Side-chain preferences of a minibinder against a Viridibacillus BRCT domain-containing protein

The surface covered by the binder is an exposed strand of a BRCT domain-containing protein from Viridibacillus, together with a short helix and nearby loops. The binder has 67 residues, and its first strand pairs with the target's strand through backbone hydrogen bonds.

Target sequence, possibly a single domain: MDFVAIDIETANQWRDSICSIGLVKVVNGEIQDTLYTYINPEQPFDEYHTHQHGLTAEMVQHAPTFKEFYPTLCRWLNNQFVVAHYVKYDENVIQESCESIQQLSPYCRYGCSFELAQKAFPNLSNYKLTSVASNLSIPLSMENADLIASIVLTISKMKNIQQINRLFNSTFENSQNVTLSMNAPFFKGKTVVFTGGLQGMTRSSAAQKLRQAGGIFSNIVSKQTNYLVISRNSIEHSESGHKSSKFQKAEHLIATGHSIQLMHEELFIEKLK

Starting binder: MRFLARRSFLDEDGNRRYFALFADDDDDQELVELSEADYEELRREYGNSGNYAALYRFYLRYRRRRQ

All structures and outcomes are computed: a prediction, rather than an assay, decides how each variant fares. Each variant is compared with the parent, the best design so far. Edits always refer to the binder.

1. Gln29→Lys in the third strand and Gly47→Ala in a loop are together expected to help. Neither original residue holds a lasting contact with the target. Lys29 only grazes target His62 and Ala47 makes no stable contact, so the gain has no evident source at the interface. Both edits are carried forward.

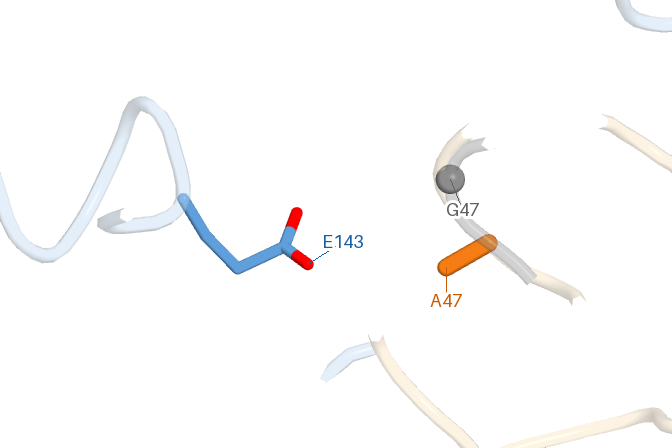
Gly47→Ala with target Glu143; close-ups show the old side chain in gray, the new in orange and target residues in blue. Throughout, dashed lines are the polar contacts of just the one model drawn; the text counts only contacts that most of the models share.

2. With Leu4→His and Arg7→Lys in the first strand and Tyr46→Met in the first helix, the variant is predicted to bind worse. His4 keeps the backbone pairing with target Tyr38 and gains a backbone hydrogen bond to Thr37, but loses leucine's packing against His62 and Ala63. Lys7, although still positive, lies against target Leu35 instead of forming a salt bridge with Asp33. Met46 retains target Tyr38 but not Met59. The binder moves, and its Arg2 loses a hydrogen bond to His62. Any of these losses may matter, and the parent stays.

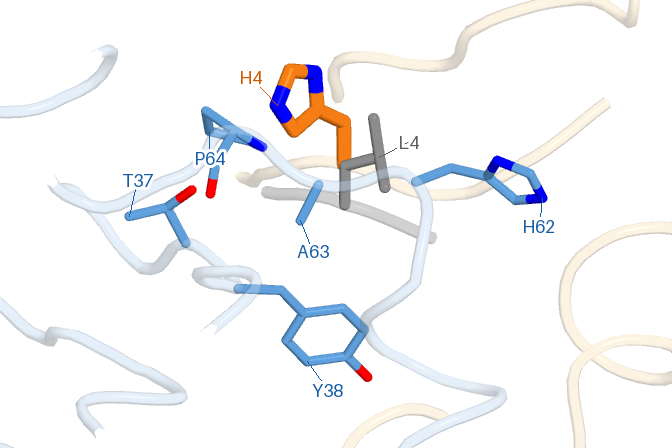
Leu4→His with target Thr37, Tyr38, His62, Ala63 and Pro64.

3. Arg2→His and Arg6→Ala, both in the first strand, are expected to hurt greatly. In the parent, Arg2 hydrogen-bonds to target His62, while Arg6 lies along Tyr36 and forms a salt bridge with Glu143. The variant cannot be placed reliably on the target. Removing two long, positive side chains plausibly explains this, though their shares cannot be separated. Neither edit is kept.

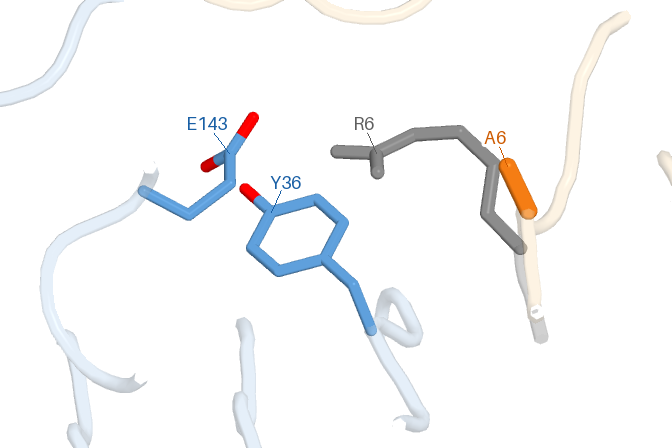
Arg6→Ala, overlaid on the parent's pose, with target Tyr36 and Glu143.

4. Asp27→Gly in the third strand and Tyr52→Phe in the second helix are computed to be favorable. Position 27 only brushes target His62 before and after, and Phe52 loses tyrosine's faint contact with Glu58 and Met59. The binder settles differently: Arg2 leaves His62 for a salt bridge with target Glu58, Ala23 comes to rest on His62, and Tyr46 lifts off target Tyr38. The gain may arise from this rearrangement. The variant becomes the parent.

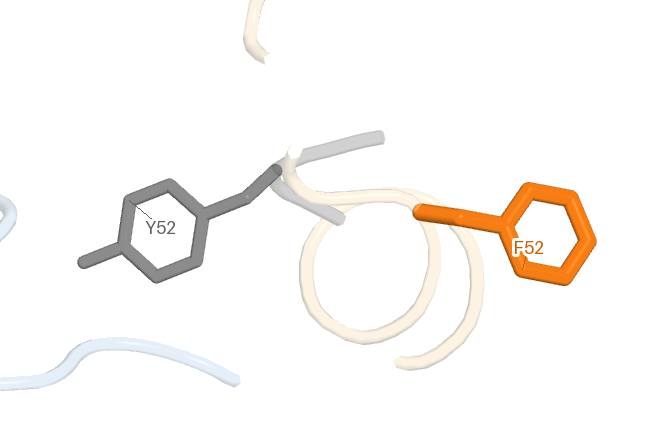
Tyr52→Phe, with the old binder overlaid on the new pose and no target residue near enough to draw.

5. Leu4→Glu, with Tyr39→Trp in the first helix, is expected to give a weaker binder. Glu4 preserves the backbone pairing and the contact with target Ala63, but both it and binder Ala23 lose His62 as the binder shifts. Position 39 skims target Thr34 with either ring. A charged group probably suits the His62 patch less well than leucine, although it is not tested alone. The parent is unchanged.

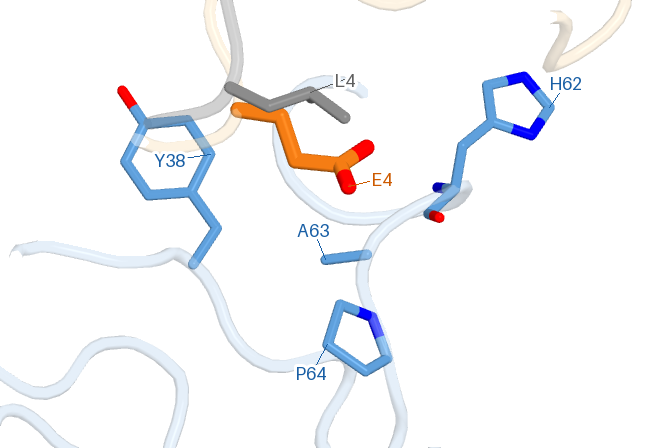
Leu4→Glu with target Tyr38, His62, Ala63 and Pro64, the old binder overlaid on the new pose.

6. Arg7→Leu alone is predicted to bind far worse. Leucine can rest against target Leu35 but cannot replace the salt bridge to Asp33. The binder is displaced, and its Ala23 and Lys29 lose contacts with target His62. This isolated edit suggests that the ion pair helps position the whole binder, and Arg7 stays.

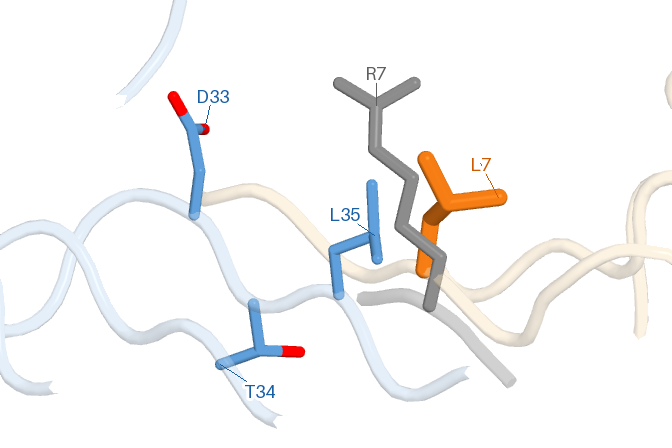
Arg7→Leu with target Asp33, Thr34 and Leu35.

7. Leu10→Lys, toward the end of the first strand, is expected to help. Leucine lies against target Gln32; lysine keeps the backbone pairing there, adds another backbone hydrogen bond and forms a salt bridge with Glu30. A positive side chain appears to suit this acidic neighbour, even though binder Lys29 loses its hydrogen bond to the His62 backbone. Lys10 joins the parent.

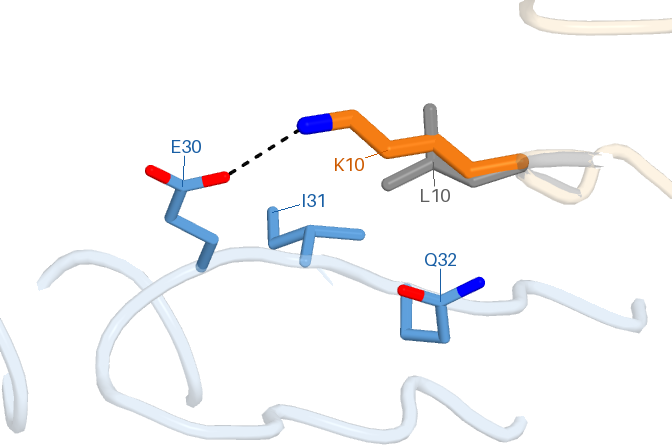
Leu10→Lys with target Glu30, Ile31 and Gln32.

8. Ala5→Ser, in the middle of the first strand, is computed to be neutral. Both small side chains sit against target Thr37, and the added hydroxyl gains no hydrogen bond to the target. Ala5 is retained.

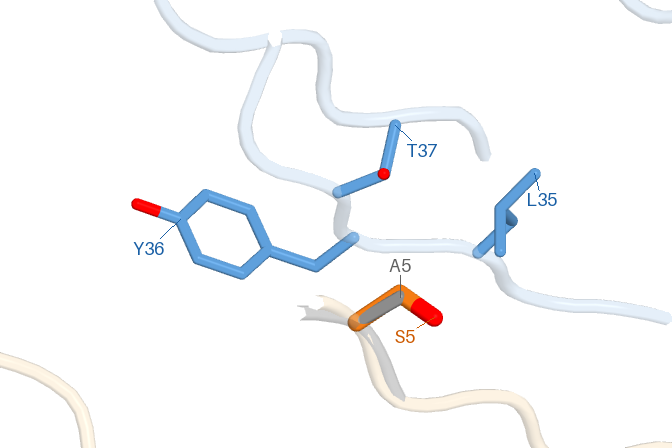
Ala5→Ser with target Leu35, Tyr36 and Thr37.

9. Phe52→Tyr, restoring the starting residue, is computed to be unfavorable. In the current parent, Phe52 nestles against target Glu58 and Met59, whereas tyrosine holds no lasting contact. The hydroxyl may be awkward to accommodate beside methionine, which would also suggest that phenylalanine contributes to the gain in variant 4. Phe52 stays.

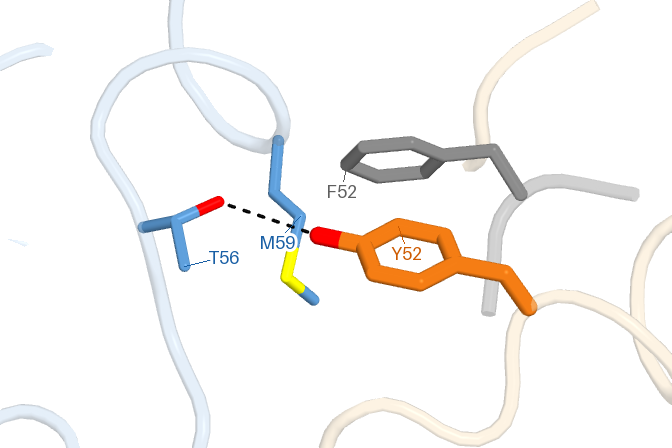
Phe52→Tyr with target Thr56 and Met59, the old binder overlaid on the new pose.

10. Phe3→Arg, Leu4→Phe and Phe9→Leu, all in the first strand, are expected to give a much weaker binder. In the parent, Phe3 meets target Tyr36 and Tyr38, Leu4 covers His62 and Ala63, and Phe9 lies against Asp33. No dependable arrangement is found for the variant. Disturbing three packing sites at once is the likely cause, but no single edit can be blamed. All are discarded.

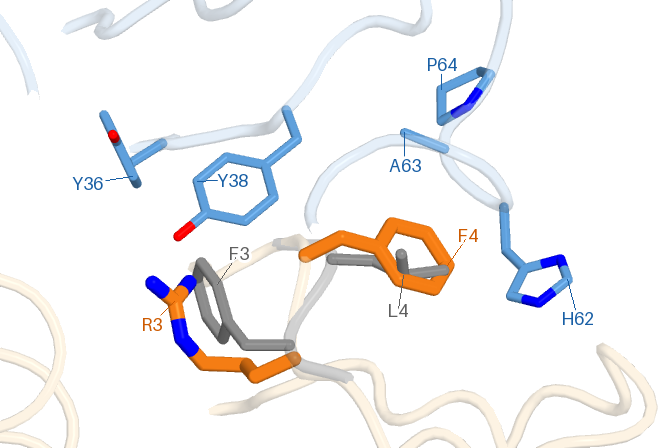
Leu4→Phe and Phe3→Arg, overlaid on the parent's pose, with target Tyr36, Tyr38, His62, Ala63 and Pro64.

11. Ser8→Thr in the first strand and Glu45→Asn in the first helix are predicted to leave binding about the same. Threonine retains a hydroxyl and reproduces serine's backbone and side-chain hydrogen bonds with target Thr34. Position 45 stays off the interface, while Lys10 loses its extra backbone bond to target Gln32. The parent stands.

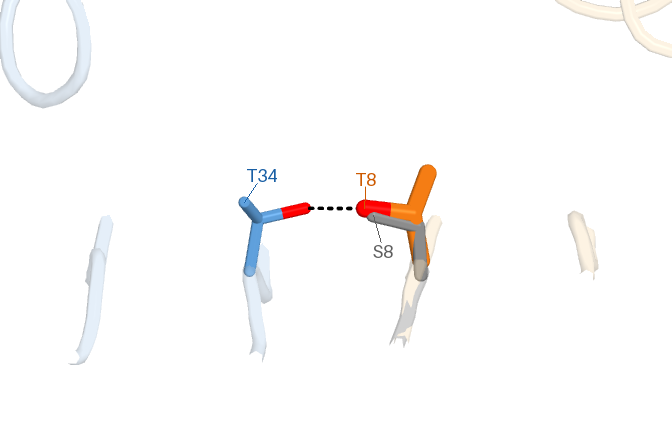
Ser8→Thr with target Thr34.

12. Arg7→Gln and Lys29→Leu are expected to hurt severely. Neutral glutamine gives up the salt bridge to target Asp33 and only grazes Thr34 and Leu35, while Leu29 loses a marginal contact with His62. Binder Arg43 also leaves target Ser141 and Glu143 for Asp146. Given variant 6, the lost Asp33 bridge is the likeliest cause. Neither edit is kept.

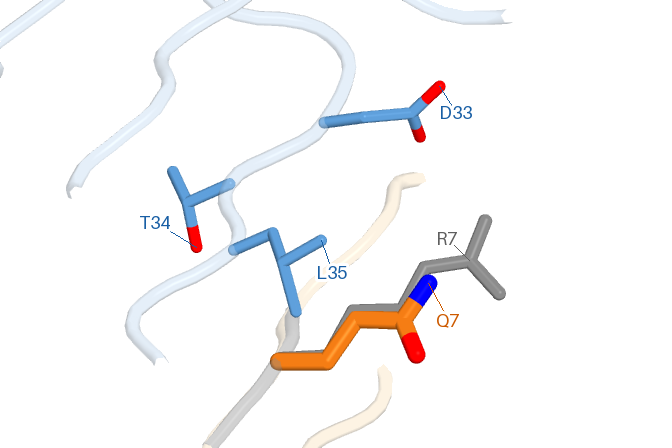
Arg7→Gln with target Asp33, Thr34 and Leu35.

13. Ser8→Thr, Gly50→Lys in a loop and Tyr62→Leu in the second helix are predicted to bind better in combination. Thr8 again preserves the bonds to target Thr34, and binder position 62 remains off the interface. Gly50 only brushes target Met59, whereas the long lysine side chain lies against Thr56. Elsewhere, binder Arg43 gains a salt bridge with Glu143 and Phe3 loses Tyr36. The new contacts may explain the gain, but no edit is isolated. All three enter the parent.

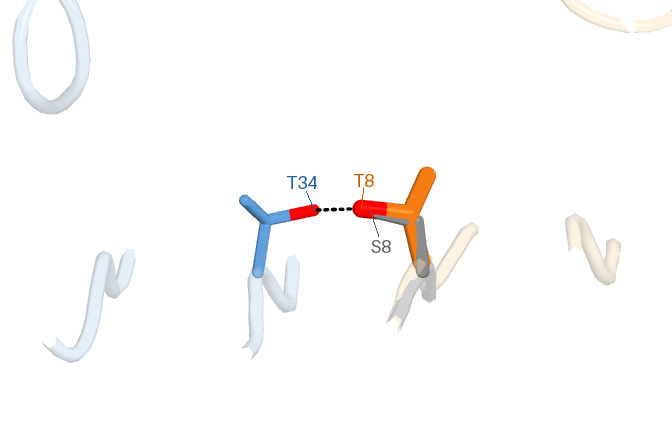
Ser8→Thr beside target Thr34.

14. Arg61→Lys and Arg63→Lys, in the second helix, are expected to make little difference. Both conserve charge, and neither position engages the target before or after. The arginines remain.

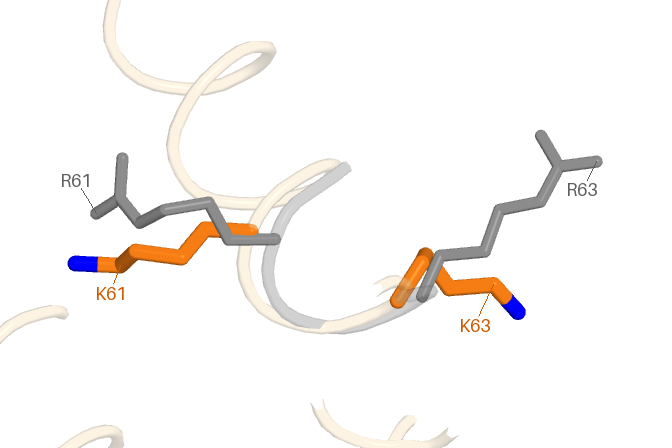
Arg61→Lys and Arg63→Lys, with no target residue near enough to draw.

15. Arg2→Asn, with Arg43→Thr in the first helix, is computed to be unfavorable. Asn2 still hydrogen-bonds to the backbone of target Glu58 but loses the salt bridge and packing there. Thr43 touches target Glu143 without arginine's salt bridge or its bond to the Ser141 backbone. Short, neutral side chains seem poor partners for these glutamates, though the two effects are confounded. The parent is kept.

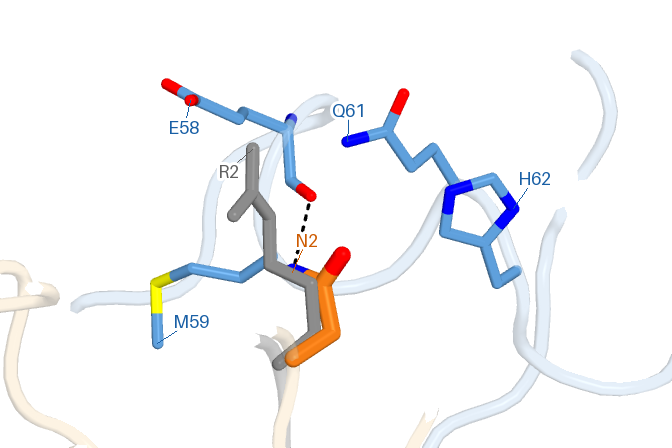
Arg2→Asn with target Glu58, Met59, Gln61 and His62, the old binder overlaid on the new pose.

16. Arg6→Glu, Asn48→Glu in a loop and Phe52→Leu are predicted to bind worse. Glu6 keeps its pairing and packing with target Tyr36, but puts a negative charge beside Glu143 in place of a salt bridge. Glu48 loses asparagine's hydrogen bond to target Tyr38, and Leu52 no longer reaches Glu58 or Met59. The binder shifts and its Tyr46 bonds to Tyr38, apparently without making up for these losses. None of the edits is carried forward.

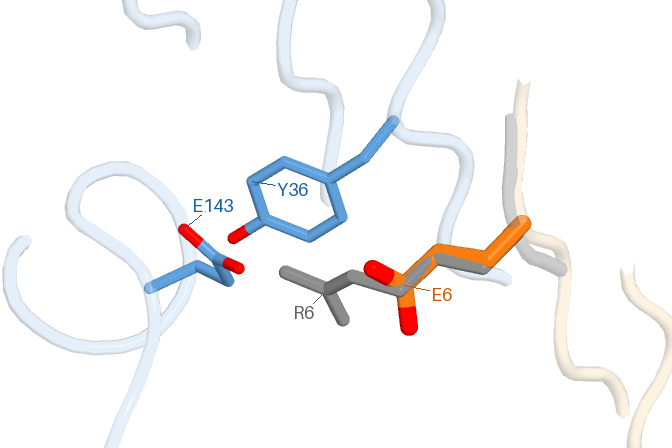
Arg6→Glu with target Tyr36 and Glu143, the old binder overlaid on the new pose.

17. Arg7→His, with the loop edits Asp25→His and Asn48→Ile, is expected to give a weaker binder. His7 keeps the contact with target Leu35 but not the bridge to Asp33. His25 preserves a backbone hydrogen bond to target His62, while nonpolar Ile48 loses the hydrogen bond to Tyr38. Binder Arg2, Arg6 and Thr8 each shed a contact too. The lost polar interactions probably account for the decline, and the parent stays.

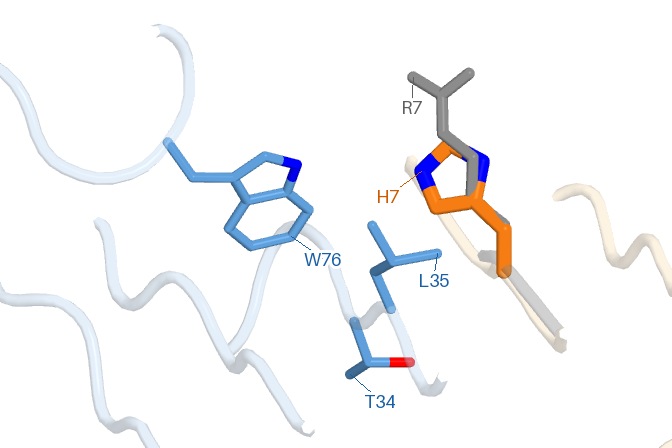
Arg7→His with target Thr34, Leu35 and Trp76, the old binder overlaid on the new pose.

The best design overall is variant 13, which carries Ser8→Thr, Leu10→Lys, Asp27→Gly, Gln29→Lys, Gly47→Ala, Gly50→Lys, Tyr52→Phe and Tyr62→Leu. It is predicted to bind far better than the starting design, and its interface is modelled with confidence.

Final binder: MRFLARRTFKDEDGNRRYFALFADDDGDKELVELSEADYEELRREYANSKNFAALYRFYLRLRRRRQ

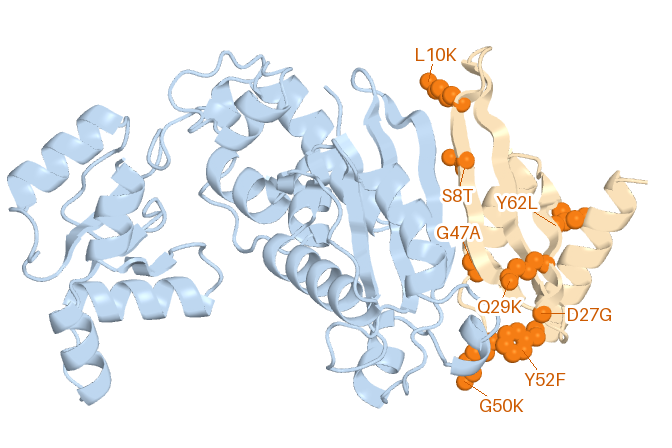
The final complex, with the target in pale blue, the binder in pale orange and side chains that differ from the start as orange spheres.

The predictions favor a binder strand that pairs with target Gln32, Thr34, Tyr36 and Tyr38 and presents long, positive side chains to the surrounding acidic residues. Single edits support binder Arg7 opposite Asp33 and Lys10 opposite Glu30. Combined edits also point to Arg2 opposite Glu58, and to Arg6 and Arg43 opposite Glu143.

Packing is best served in these models by binder Phe52 against target Glu58 and Met59 and, less certainly, by Leu4 against His62 and Ala63, Phe3 against Tyr38 and Phe9 against Asp33. Binder position 5 accepts alanine or serine, position 8 accepts either serine or threonine for bonding to Thr34, and Asn48 supplies a hydrogen bond to Tyr38.

Above all, the predictions argue against replacing Arg7: every substitute tried, even lysine, loses the Asp33 bridge and appears in a variant expected to bind worse. They also disfavor tyrosine at binder position 52 and, on evidence from combined edits, a negative charge beside target Glu143 or a polar or bulkier replacement for Leu4.